# An antibody Fv against a bacterial FeoA-like domain

The surface covered by this antibody ran across the strands of a small domain and out to the neighbouring loops and the end of the chain. It combined a patch of small, mostly nonpolar residues with two arginines and several histidines. The target was a bacterial ferrous iron transporter FeoA-like domain-containing protein.

Target sequence: MNRAAIAAISLDQLPNHQWATVLEVSRPEEAEVRDLVLRLTEIGFVPGEMVRIVATGVPNREPLAVRLGHTTFALRRHEAALVRVLPGATHHG

Starting heavy-chain and light-chain variable domains: VH: EVQLVESGGGLVQPGGSLRLSCAASGFTFSSYDMNWVRQAPGKGLEWVSYISSSGSYTYYADSVKGRFTISRDNAKNSLYLQMNSLRAEDTAVYYCAREPSNDEEPDVLEHWGQGTLVTVSS VL: DIQLTQSPSSLSASVGDRVTITCQASQDLFNLLNWYQQKPGKAPKLLIYDASNLQTGVPSRFSGSGSGTDFTFTISSLQPEDIATYYCQQSMDKKSLTFGGGTKVEIK

The predicted pose of the binder on its target:
């Protein structure tokens, strides 16, 4: 019996500075988004990778400065929304 | 009280080697990412190298890549900088600096040692 | 590497003056810029993190502002103990941290 289920969220909903683990990149039906999904996977958004938002732009919390492992990417919110993550407090070592 | 104490500085000829040490106390050393930062006499601060808390990740400034090696021994609460092929421009006070332990904290250098002087001169 | 240009390189001001130092980045940093104080003969000390957040124990006369490429550090009322060199530092690129060139602050 699972006593605590941590809900997966999209990366754009992850609070700043909170670590999370990449679960998957969502695969929506639209063909235009499939190229974006491939690019996100190619740059390293793959299951098991650690991710954290280190800064955000104003006024719309966009773009997101996303630290994937030790590399920082700027993502628009709609790009980050394709990345499913599991939030968790982990000391990255 | 958090303490970082650098040692191992001294006078060395160009092309020579030195190993710097940073002794840590007053905190759980193995939980903290560490950095070396140097300052040439009368000049500004220059970041040199980074090592993650476990030692699994290391990064170097371009000016020292291939010549310097950062390492740590968490059982001994010690950080090291092995400096090889030293050049006159490596002359500086070398500081060790600690980042915050909480991964939700900003990426800053919050505690610094007193520094150790390295002089590279013929 | 991200280049940080501080201005001025030095300044002289009277006790009680408002002092302003700028830091300009070669690329957008969001708010990932920190400010350090280094008093003569001492190690640097963190004052401001993420552009505008005051580190614990730092007097409230120190402040920071800005985002993107243009950042400002202010001492609202200069005190004799504020004689130091001040450095900005970016943490956008954790694989290659960089510092500004420093601003030396003196009392005239």
């Amino acid at each position: 019996m699972n006593r605590a289920a941590i809900a997966a969220i999209s990366l754009d909903q992850l609070p700043n500075h909170q670590w999370a683990t990449v679960l998957e990149v969502s695969r929506p039906e639209e063909a235009e988004v499939r190229d974006l999904v491939l690019r996100l996977t190619e740059i390293g958004f793959v299951p098991g990778e650690m991710v954290r938002i280190v800064a955000t732009g104003v006024p719309n919390r966009e773009p997101l400065a996303v630290r994937l492992g030790h590399t920082t990417f700027a993502l628009r919110r709609h790009e980050a929304a394709l990345v499913r993550v599991l939030p968790g407090a982990t000391h990255h070592g | 009280e958090v303490q970082l104490v650098e040692s191992g500085g001294g006078l060395v000829q160009p092309g020579g080697s030195l190993r710097l040490s940073c002794a840590a106390s007053g905190f759980t050393f193995s939980s903290y990412d560490m950095n070396w930062v140097r300052q040439a006499p009368g000049k500004g601060l220059e970041w040199v190298s980074y090592i993650s808390s476990s030692g699994s990740y290391t990064y170097y400034a371009d000016s020292v890549k291939g010549r310097f090696t950062i390492s740590r021994d968490n059982a001994k609460n010690s950080l090291y900088l092995q400096m090889n092929s030293l050049r006159a421009e490596d002359t500086a006070v070398y500081y060790c600096a600690r980042e915050p332990s909480n991964d939700e904290e900003p990426d800053v250098l919050e505690h610094w040692g007193q520094g150790t002087l390295v002089t590279v001169s013929s | 590497d991200i280049q940080l240009t501080q201005s001025p390189s030095s300044l002289s001001a009277s006790v009680g003056d408002r002092v302003t130092i700028t830091c300009q980045a070669s690329q957008d940093l969001f708010n990932l810029l920190n400010w350090y104080q280094q008093k003569p003969g001492k190690a640097p000390k963190l004052l401001i993190y993420d552009a505008s957040n005051l580190q614990t124990g730092v007097p409230s006369r120190f402040s920071g502002s800005g985002s993107g490429t243009d950042f400002t550090f202010t001492i609202s009322s200069l005190q004799p103990e504020d004689i130091a060199t001040y450095y900005c530092q970016q943490s956008m690129d954790k694989k290659s941290l960089t510092f500004g060139g420093g601003t030396k602050v003196e009392i005239k």

Every structure and outcome here was computed, and none was checked by experiment. Residues are numbered sequentially along each chain, without an antibody numbering scheme.

In the starting model, light-chain CDR1 lay on the target's strands around A55, and light-chain CDR3 ran past target R67 and T72. Heavy-chain CDR3 faced target H17, W19 and both arginines, R52 and R67, while heavy-chain CDR2 met target H70 and the C-terminal G93. Each step was made on the current lead, the best design up to that point, and judged against it.

## The strand face and its rim

Step 1 changed L to F at light-chain position 32, and was predicted to be harmful. The leucine had rested on target V54 and A55, whereas the phenylalanine variant could not be placed reliably. A rigid ring may have been too bulky for a spot that a branched aliphatic side chain already filled.

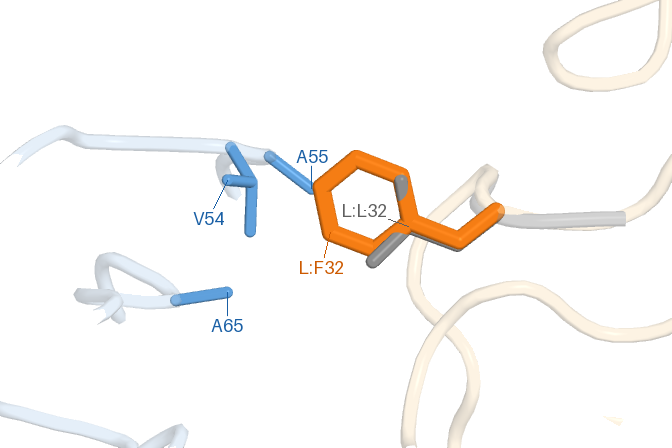
Light-chain L to F at position 32, overlaid on the earlier pose beside target V54, A55 and A65, with the old side chain gray, the new one orange and target residues blue. The close-ups each come from a single predicted structure, whose polar contacts are dashed; some don't hold up in repeat predictions, and the text doesn't count them.

Step 2, N to V at light-chain position 31, was also predicted to be harmful. The asparagine had only grazed target A55, and the binding mode became uncertain with valine. So little contact did not explain the loss, though a β-branched residue might have altered the loop between light-chain F30 and L32.

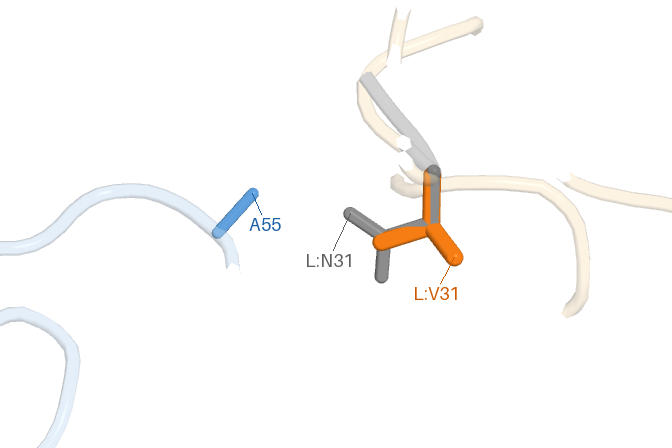
Light-chain N to V at position 31, overlaid on the earlier pose near target A55.

Step 3 paired D to T at heavy-chain position 103 with K to Y at light-chain position 94, a combination predicted to be harmful. The aspartate had lain against target W19 and H91, hydrogen bonding to the histidine, and the lysine had touched target R67. No dependable pose emerged, and neither substitution could be blamed separately. The starting design remained the current lead.

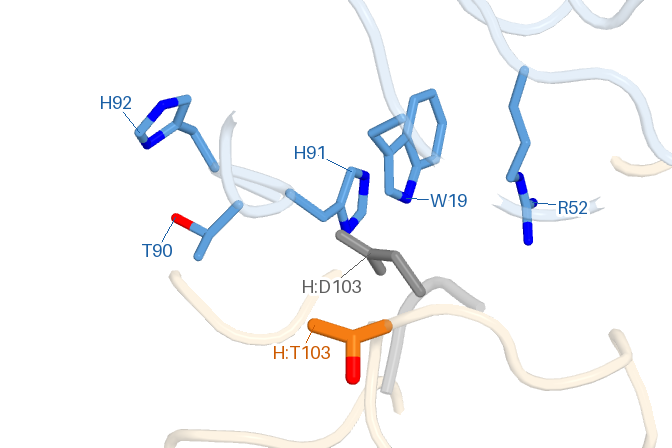
Heavy-chain D to T at position 103, with target W19, R52, T90, H91 and H92.

## The C-terminus, the H70 loop and the arginines

In step 4, S to L at heavy-chain position 54 was predicted to be helpful, and the variant became the current lead. Leucine kept the serine's packing and backbone-to-backbone hydrogen bond with target G93. It gave up the serine's other hydrogen bond to that residue, and heavy-chain Y59 lost one to target H70. These contacts did not account for the gain, but they suggested that the hydroxyl at position 54 was dispensable.

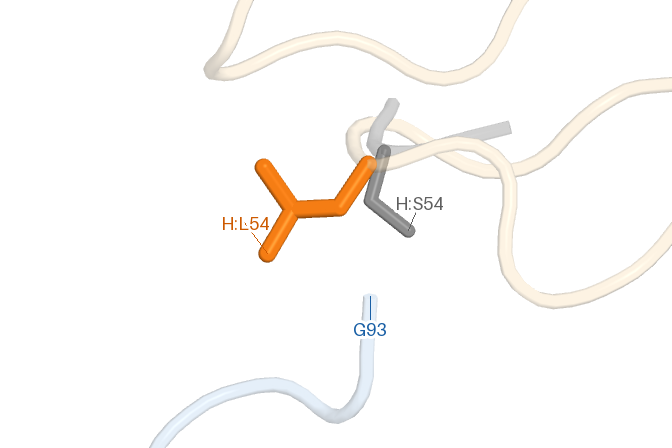
Heavy-chain S to L at position 54, beside target G93.

Step 5 substituted Y to L at heavy-chain position 57 and was predicted to be harmful. Tyrosine had lain against both target H70 and G93; with leucine, the model settled on no trustworthy arrangement. A broad aromatic ring probably suited the flat histidine better than a shorter, branched side chain.

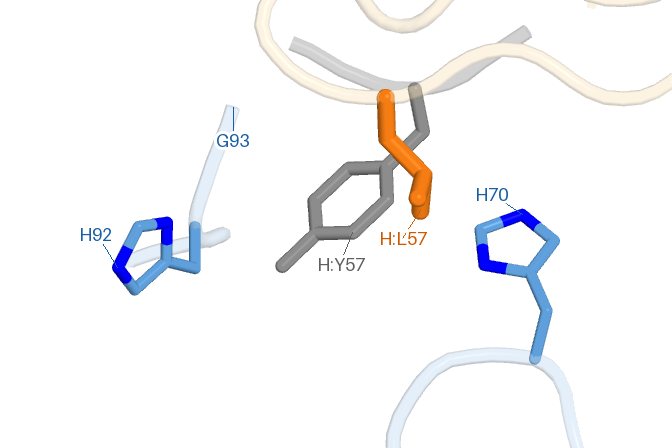
Heavy-chain Y to L at position 57, with target H70, H92 and G93.

Step 6 made two heavy-chain substitutions, L to Q at position 54 and E to L at position 104. Together they were predicted to be harmful. The leucine had held target G93 through packing and a backbone hydrogen bond, while the glutamate had no consistent partner. The variant's placement was uncertain, leaving open whether one substitution or the pairing was responsible.

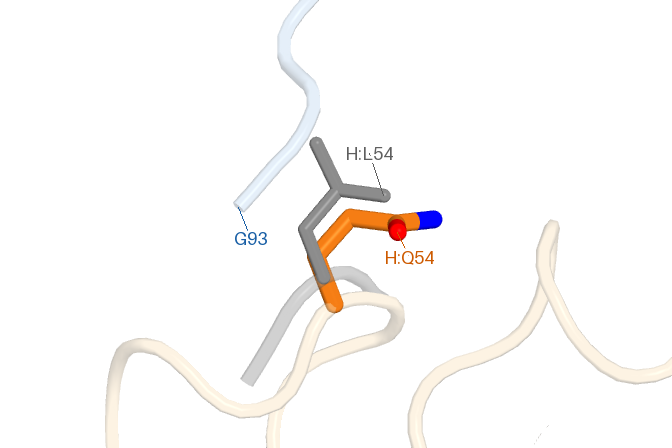
Heavy-chain L to Q at position 54, next to target G93.

Step 7 combined Y to L at heavy-chain position 50 with S to T at light-chain position 91. Predicted to be harmless but no better, the pair was not kept. The tyrosine had packed against target H70 and hydrogen bonded to it, whereas leucine scarcely reached it. Threonine preserved the serine's backbone hydrogen bond to target R67. Other residues around H70 may have made up for the missing ring.

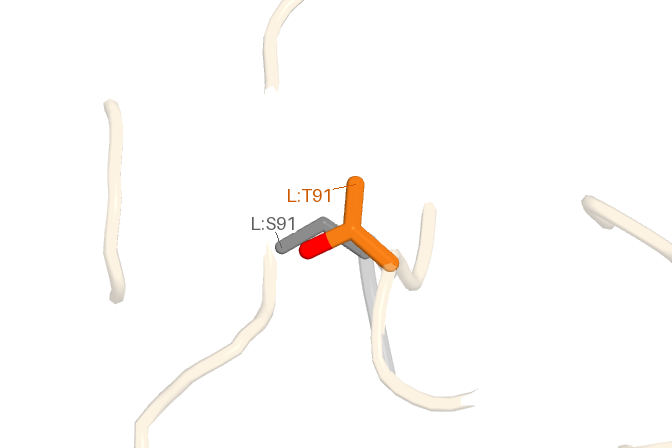
Light-chain S to T at position 91, with no target residue near enough to be drawn.

Step 8 lengthened an acid, D to E at heavy-chain position 107, and was predicted to be harmless. Both side chains formed salt bridges with target R52 and R67, whose flexibility presumably absorbed the extra methylene. A close approach between the like charges of light-chain K94 and target R67 also disappeared, without overall benefit. The current lead kept its aspartate.

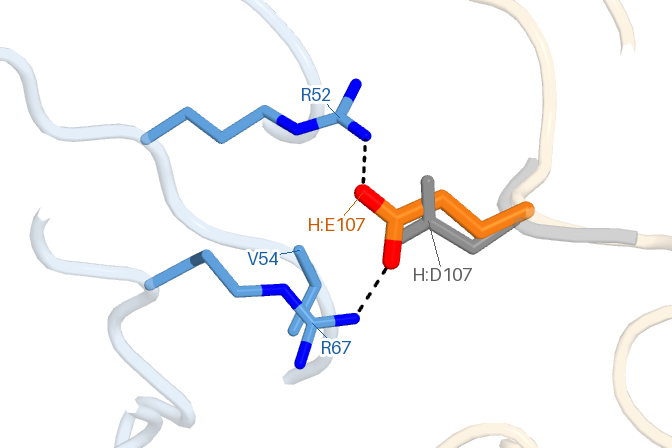
Heavy-chain D to E at position 107, with target R52, V54 and R67.

For step 9, S to V at heavy-chain position 52, the prediction was severely harmful. The serine had nestled against target G93 and hydrogen bonded to its backbone, and the valine variant had no convincing pose. Valine removes the hydroxyl and adds a branch, so lost bonding, crowding or both could have been the cause.

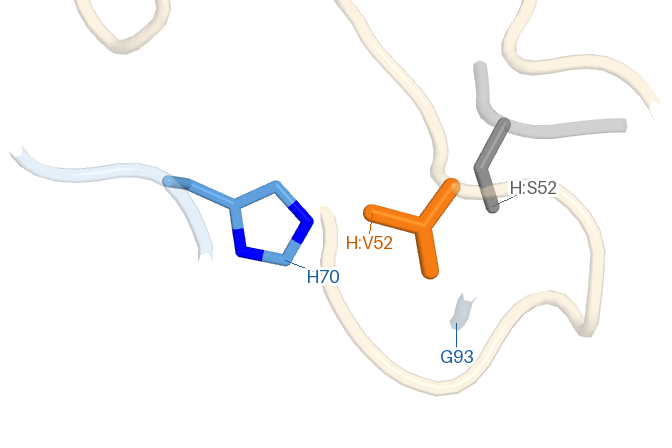
Heavy-chain S to V at position 52, with target H70 and G93.

## The nonpolar patch around A65

Step 10 enlarged a ring, F to W at light-chain position 30, and was predicted to be harmful. Phenylalanine had fitted among target A55, T56, P63, L64, A65 and A74. With tryptophan, the complex could not be modelled with confidence. This site appeared to match a single six-membered ring better than the larger indole.

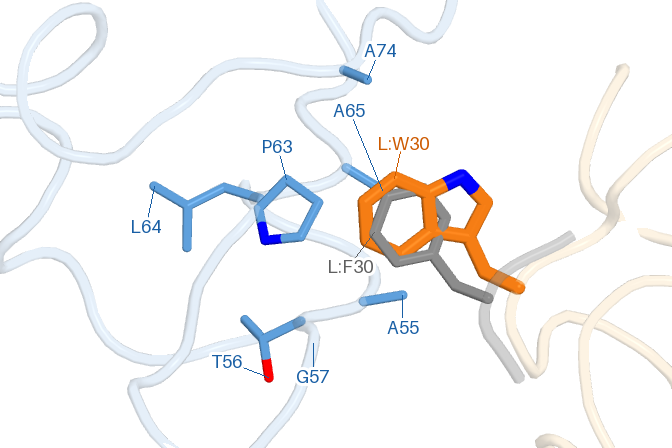
Light-chain F to W at position 30, with target A55, T56, G57, P63, L64, A65 and A74.

Step 11, M to W at light-chain position 92, was predicted to be helpful and was carried forward. Methionine had packed against target T72 and made backbone hydrogen bonds to R67 and T72. Tryptophan retained all of this and extended the packing to target A65 and F73. The indole apparently covered free surface on the strands without displacing the backbone that anchored it.

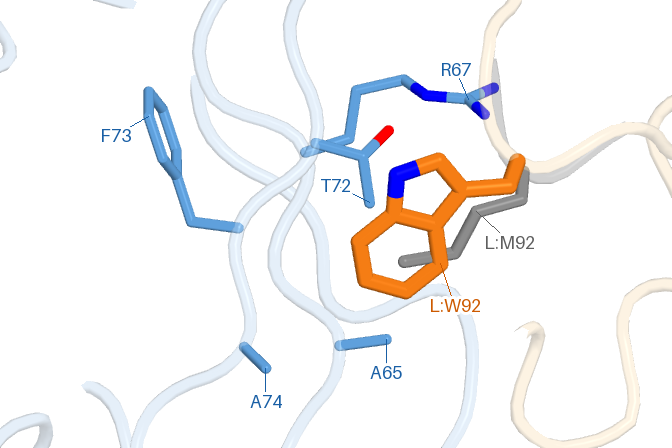
Light-chain M to W at position 92, with target A65, R67, T72, F73 and A74.

## The heavy-chain loops and neighbouring light-chain contacts

Step 12 changed G to S at heavy-chain position 55, was predicted to be harmless, and left the current lead in place. Either residue made a backbone-to-backbone hydrogen bond with target G93, a contact that needs no particular side chain. Heavy-chain S52 stopped packing on G93 and light-chain K94 was no longer close to target R67, with no net effect.

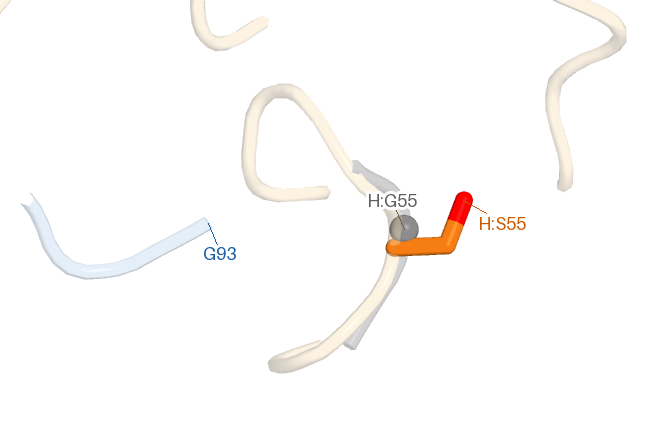
Heavy-chain G to S at position 55, beside target G93.

Step 13 brought together D to G at heavy-chain position 103 and E to D at heavy-chain position 105. The pair was predicted to be helpful and entered the current lead. By then, the old aspartate had only brushed target H17, and the glutamate target R52. The new glycine made a backbone hydrogen bond to R52. The new aspartate packed against both target residues, hydrogen bonding to H17 and forming a salt bridge with R52. Glycine's flexibility may have let the shorter acid settle there, but their contributions were not separated.

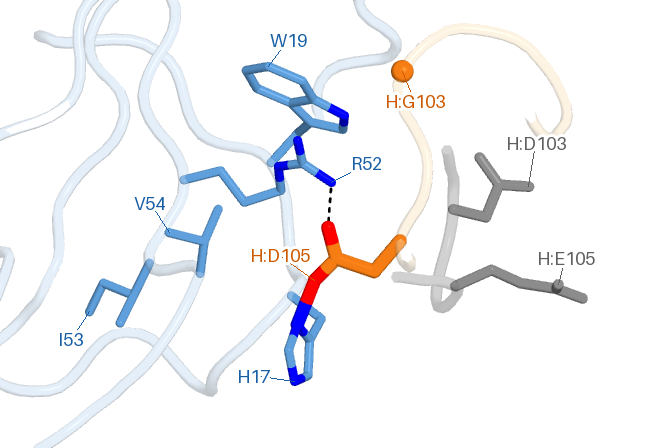
Heavy-chain E to D at position 105 and D to G at position 103, with target H17, W19, R52, I53 and V54.

In step 14, E to S at heavy-chain position 104 was predicted to be harmless and was not adopted. Glutamate had made only marginal contact with target W19 and R52, and serine just skimmed R52. Although close to an arginine, this acid seemed to contribute little.

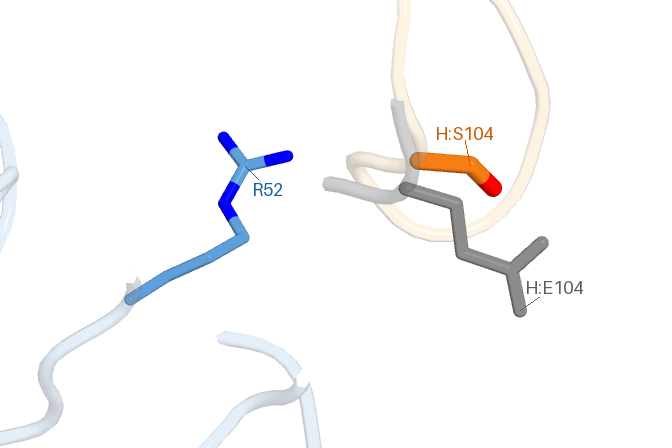
Heavy-chain E to S at position 104, near target R52.

Step 15 introduced Y to P at heavy-chain position 57, which was predicted to be harmful. Proline still touched target H70, as tyrosine had, but heavy-chain G103 lost its backbone hydrogen bond to target R52. Together with the earlier leucine result, this suggested that a smaller nonpolar contact could not replace the aromatic ring. Proline may also have constrained the loop.

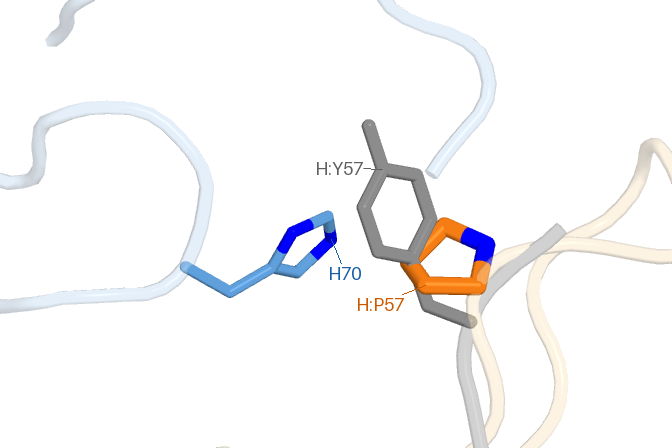
Heavy-chain Y to P at position 57, against target H70.

Step 16 combined three heavy-chain substitutions, L to Y at position 54, G to S at position 55 and D to L at position 107, with S to G at light-chain position 91. The set was predicted to be helpful and became the current lead. Tyrosine made a backbone-to-backbone hydrogen bond with target G93, which the leucine had by then hardly reached. The new serine grazed G93, where glycine had no lasting contact, and light-chain G91 preserved the backbone bond to target R67.

Leucine at heavy-chain position 107 surrendered the salt bridges to target R52 and R67, keeping only a faint contact with R67. Those bridges were evidently dispensable in this combination, perhaps because heavy-chain D105 already paired with R52. No single substitution could be credited with the gain.

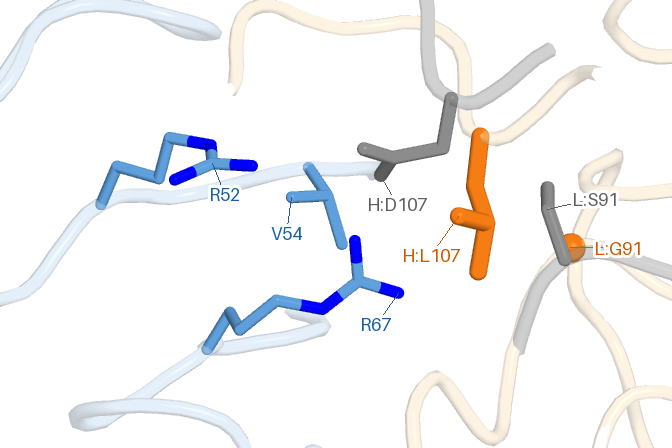
Heavy-chain D to L at position 107 and light-chain S to G at position 91, with target R52, V54 and R67.

Step 17, Y to Q at heavy-chain position 54, was predicted to be harmless, so the tyrosine stayed. Glutamine kept the backbone bond to target G93 and added packing there. Heavy-chain D105 gained a salt bridge with target R67, while heavy-chain S56 lost a hydrogen bond to G93. This tolerance hinted that the loss in step 6 came from the leucine at heavy-chain position 104 or from the different background.

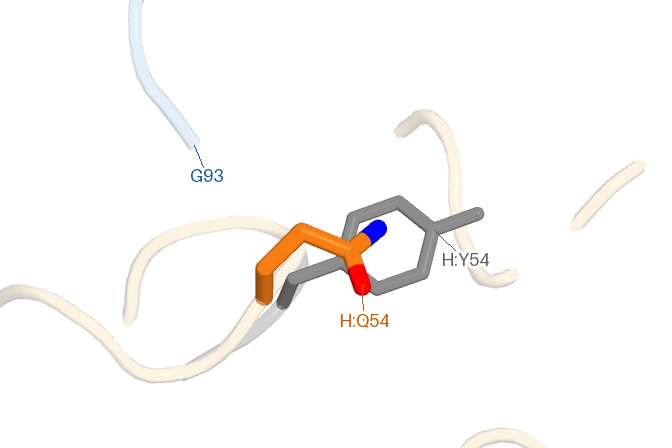
Heavy-chain Y to Q at position 54, beside target G93.

Step 18 joined S to R at heavy-chain position 53 with F to W at light-chain position 30, and the prediction was strongly harmful. The serine had just reached target G93, and arginine made only glancing contacts with H91, H92 and G93. Tryptophan kept phenylalanine's contacts with target A55, T56, P63 and A74 but lost G57, L64 and A65. Heavy-chain E104 gained packing on target W19, while heavy-chain G103 lost its bond to R52. The indole's poorer fit agreed with step 10, although the arginine's share of the loss was unknown.

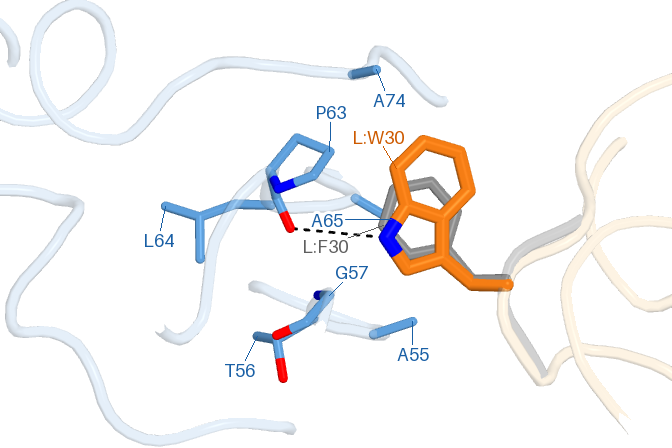
Light-chain F to W at position 30, among target A55, T56, G57, P63, L64, A65 and A74.

## The interface as a whole

The best design came from step 16, with a confidently modelled interface predicted to be far better than the starting one. Its substitutions were heavy-chain Y54, S55, G103, D105 and L107, and light-chain G91 and W92.

Final sequences: VH: EVQLVESGGGLVQPGGSLRLSCAASGFTFSSYDMNWVRQAPGKGLEWVSYISSYSSYTYYADSVKGRFTISRDNAKNSLYLQMNSLRAEDTAVYYCAREPSNGEDPLVLEHWGQGTLVTVSS VL: DIQLTQSPSSLSASVGDRVTITCQASQDLFNLLNWYQQKPGKAPKLLIYDASNLQTGVPSRFSGSGSGTDFTFTISSLQPEDIATYYCQQGWDKKSLTFGGGTKVEIK

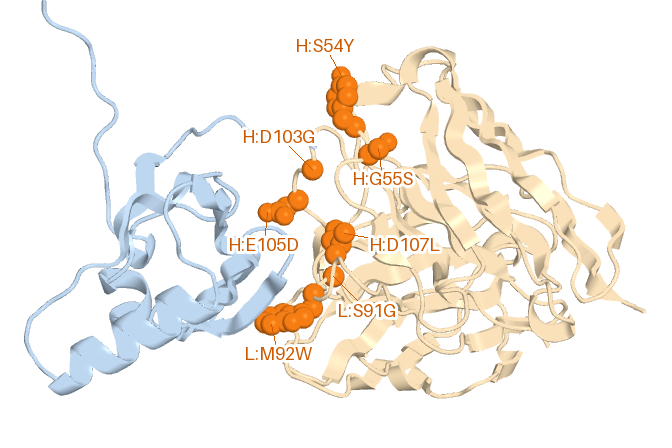
The whole final complex, with the target pale blue, the binder pale orange and side chains that differ from the start shown as orange spheres.

On the target's strands, the predictions favored nonpolar side chains sized to each site: light-chain F30 between A55, P63 and A74, L32 on V54 and A55, and W92 across A65, T72 and F73. Light-chain positions 91 and 92 also supplied backbone hydrogen bonds, both to target R67 and the latter to T72.

Around target H70, they favored the aromatic heavy-chain Y57, accompanied by heavy-chain Y50 and Y59 and light-chain K94 and K95. Target G93 was best served by the small hydroxyl of heavy-chain S52 and nearby backbone bonds, with latitude in the side chain at position 54. At target H17 and R52, the preferred arrangement was a short acid at heavy-chain position 105 together with glycine at 103. Acids at heavy-chain positions 104 and 107 appeared optional.

The predictions argued against larger rings at light-chain positions 30 and 32, valine at light-chain position 31, leucine or proline at heavy-chain position 57, and especially valine at heavy-chain position 52.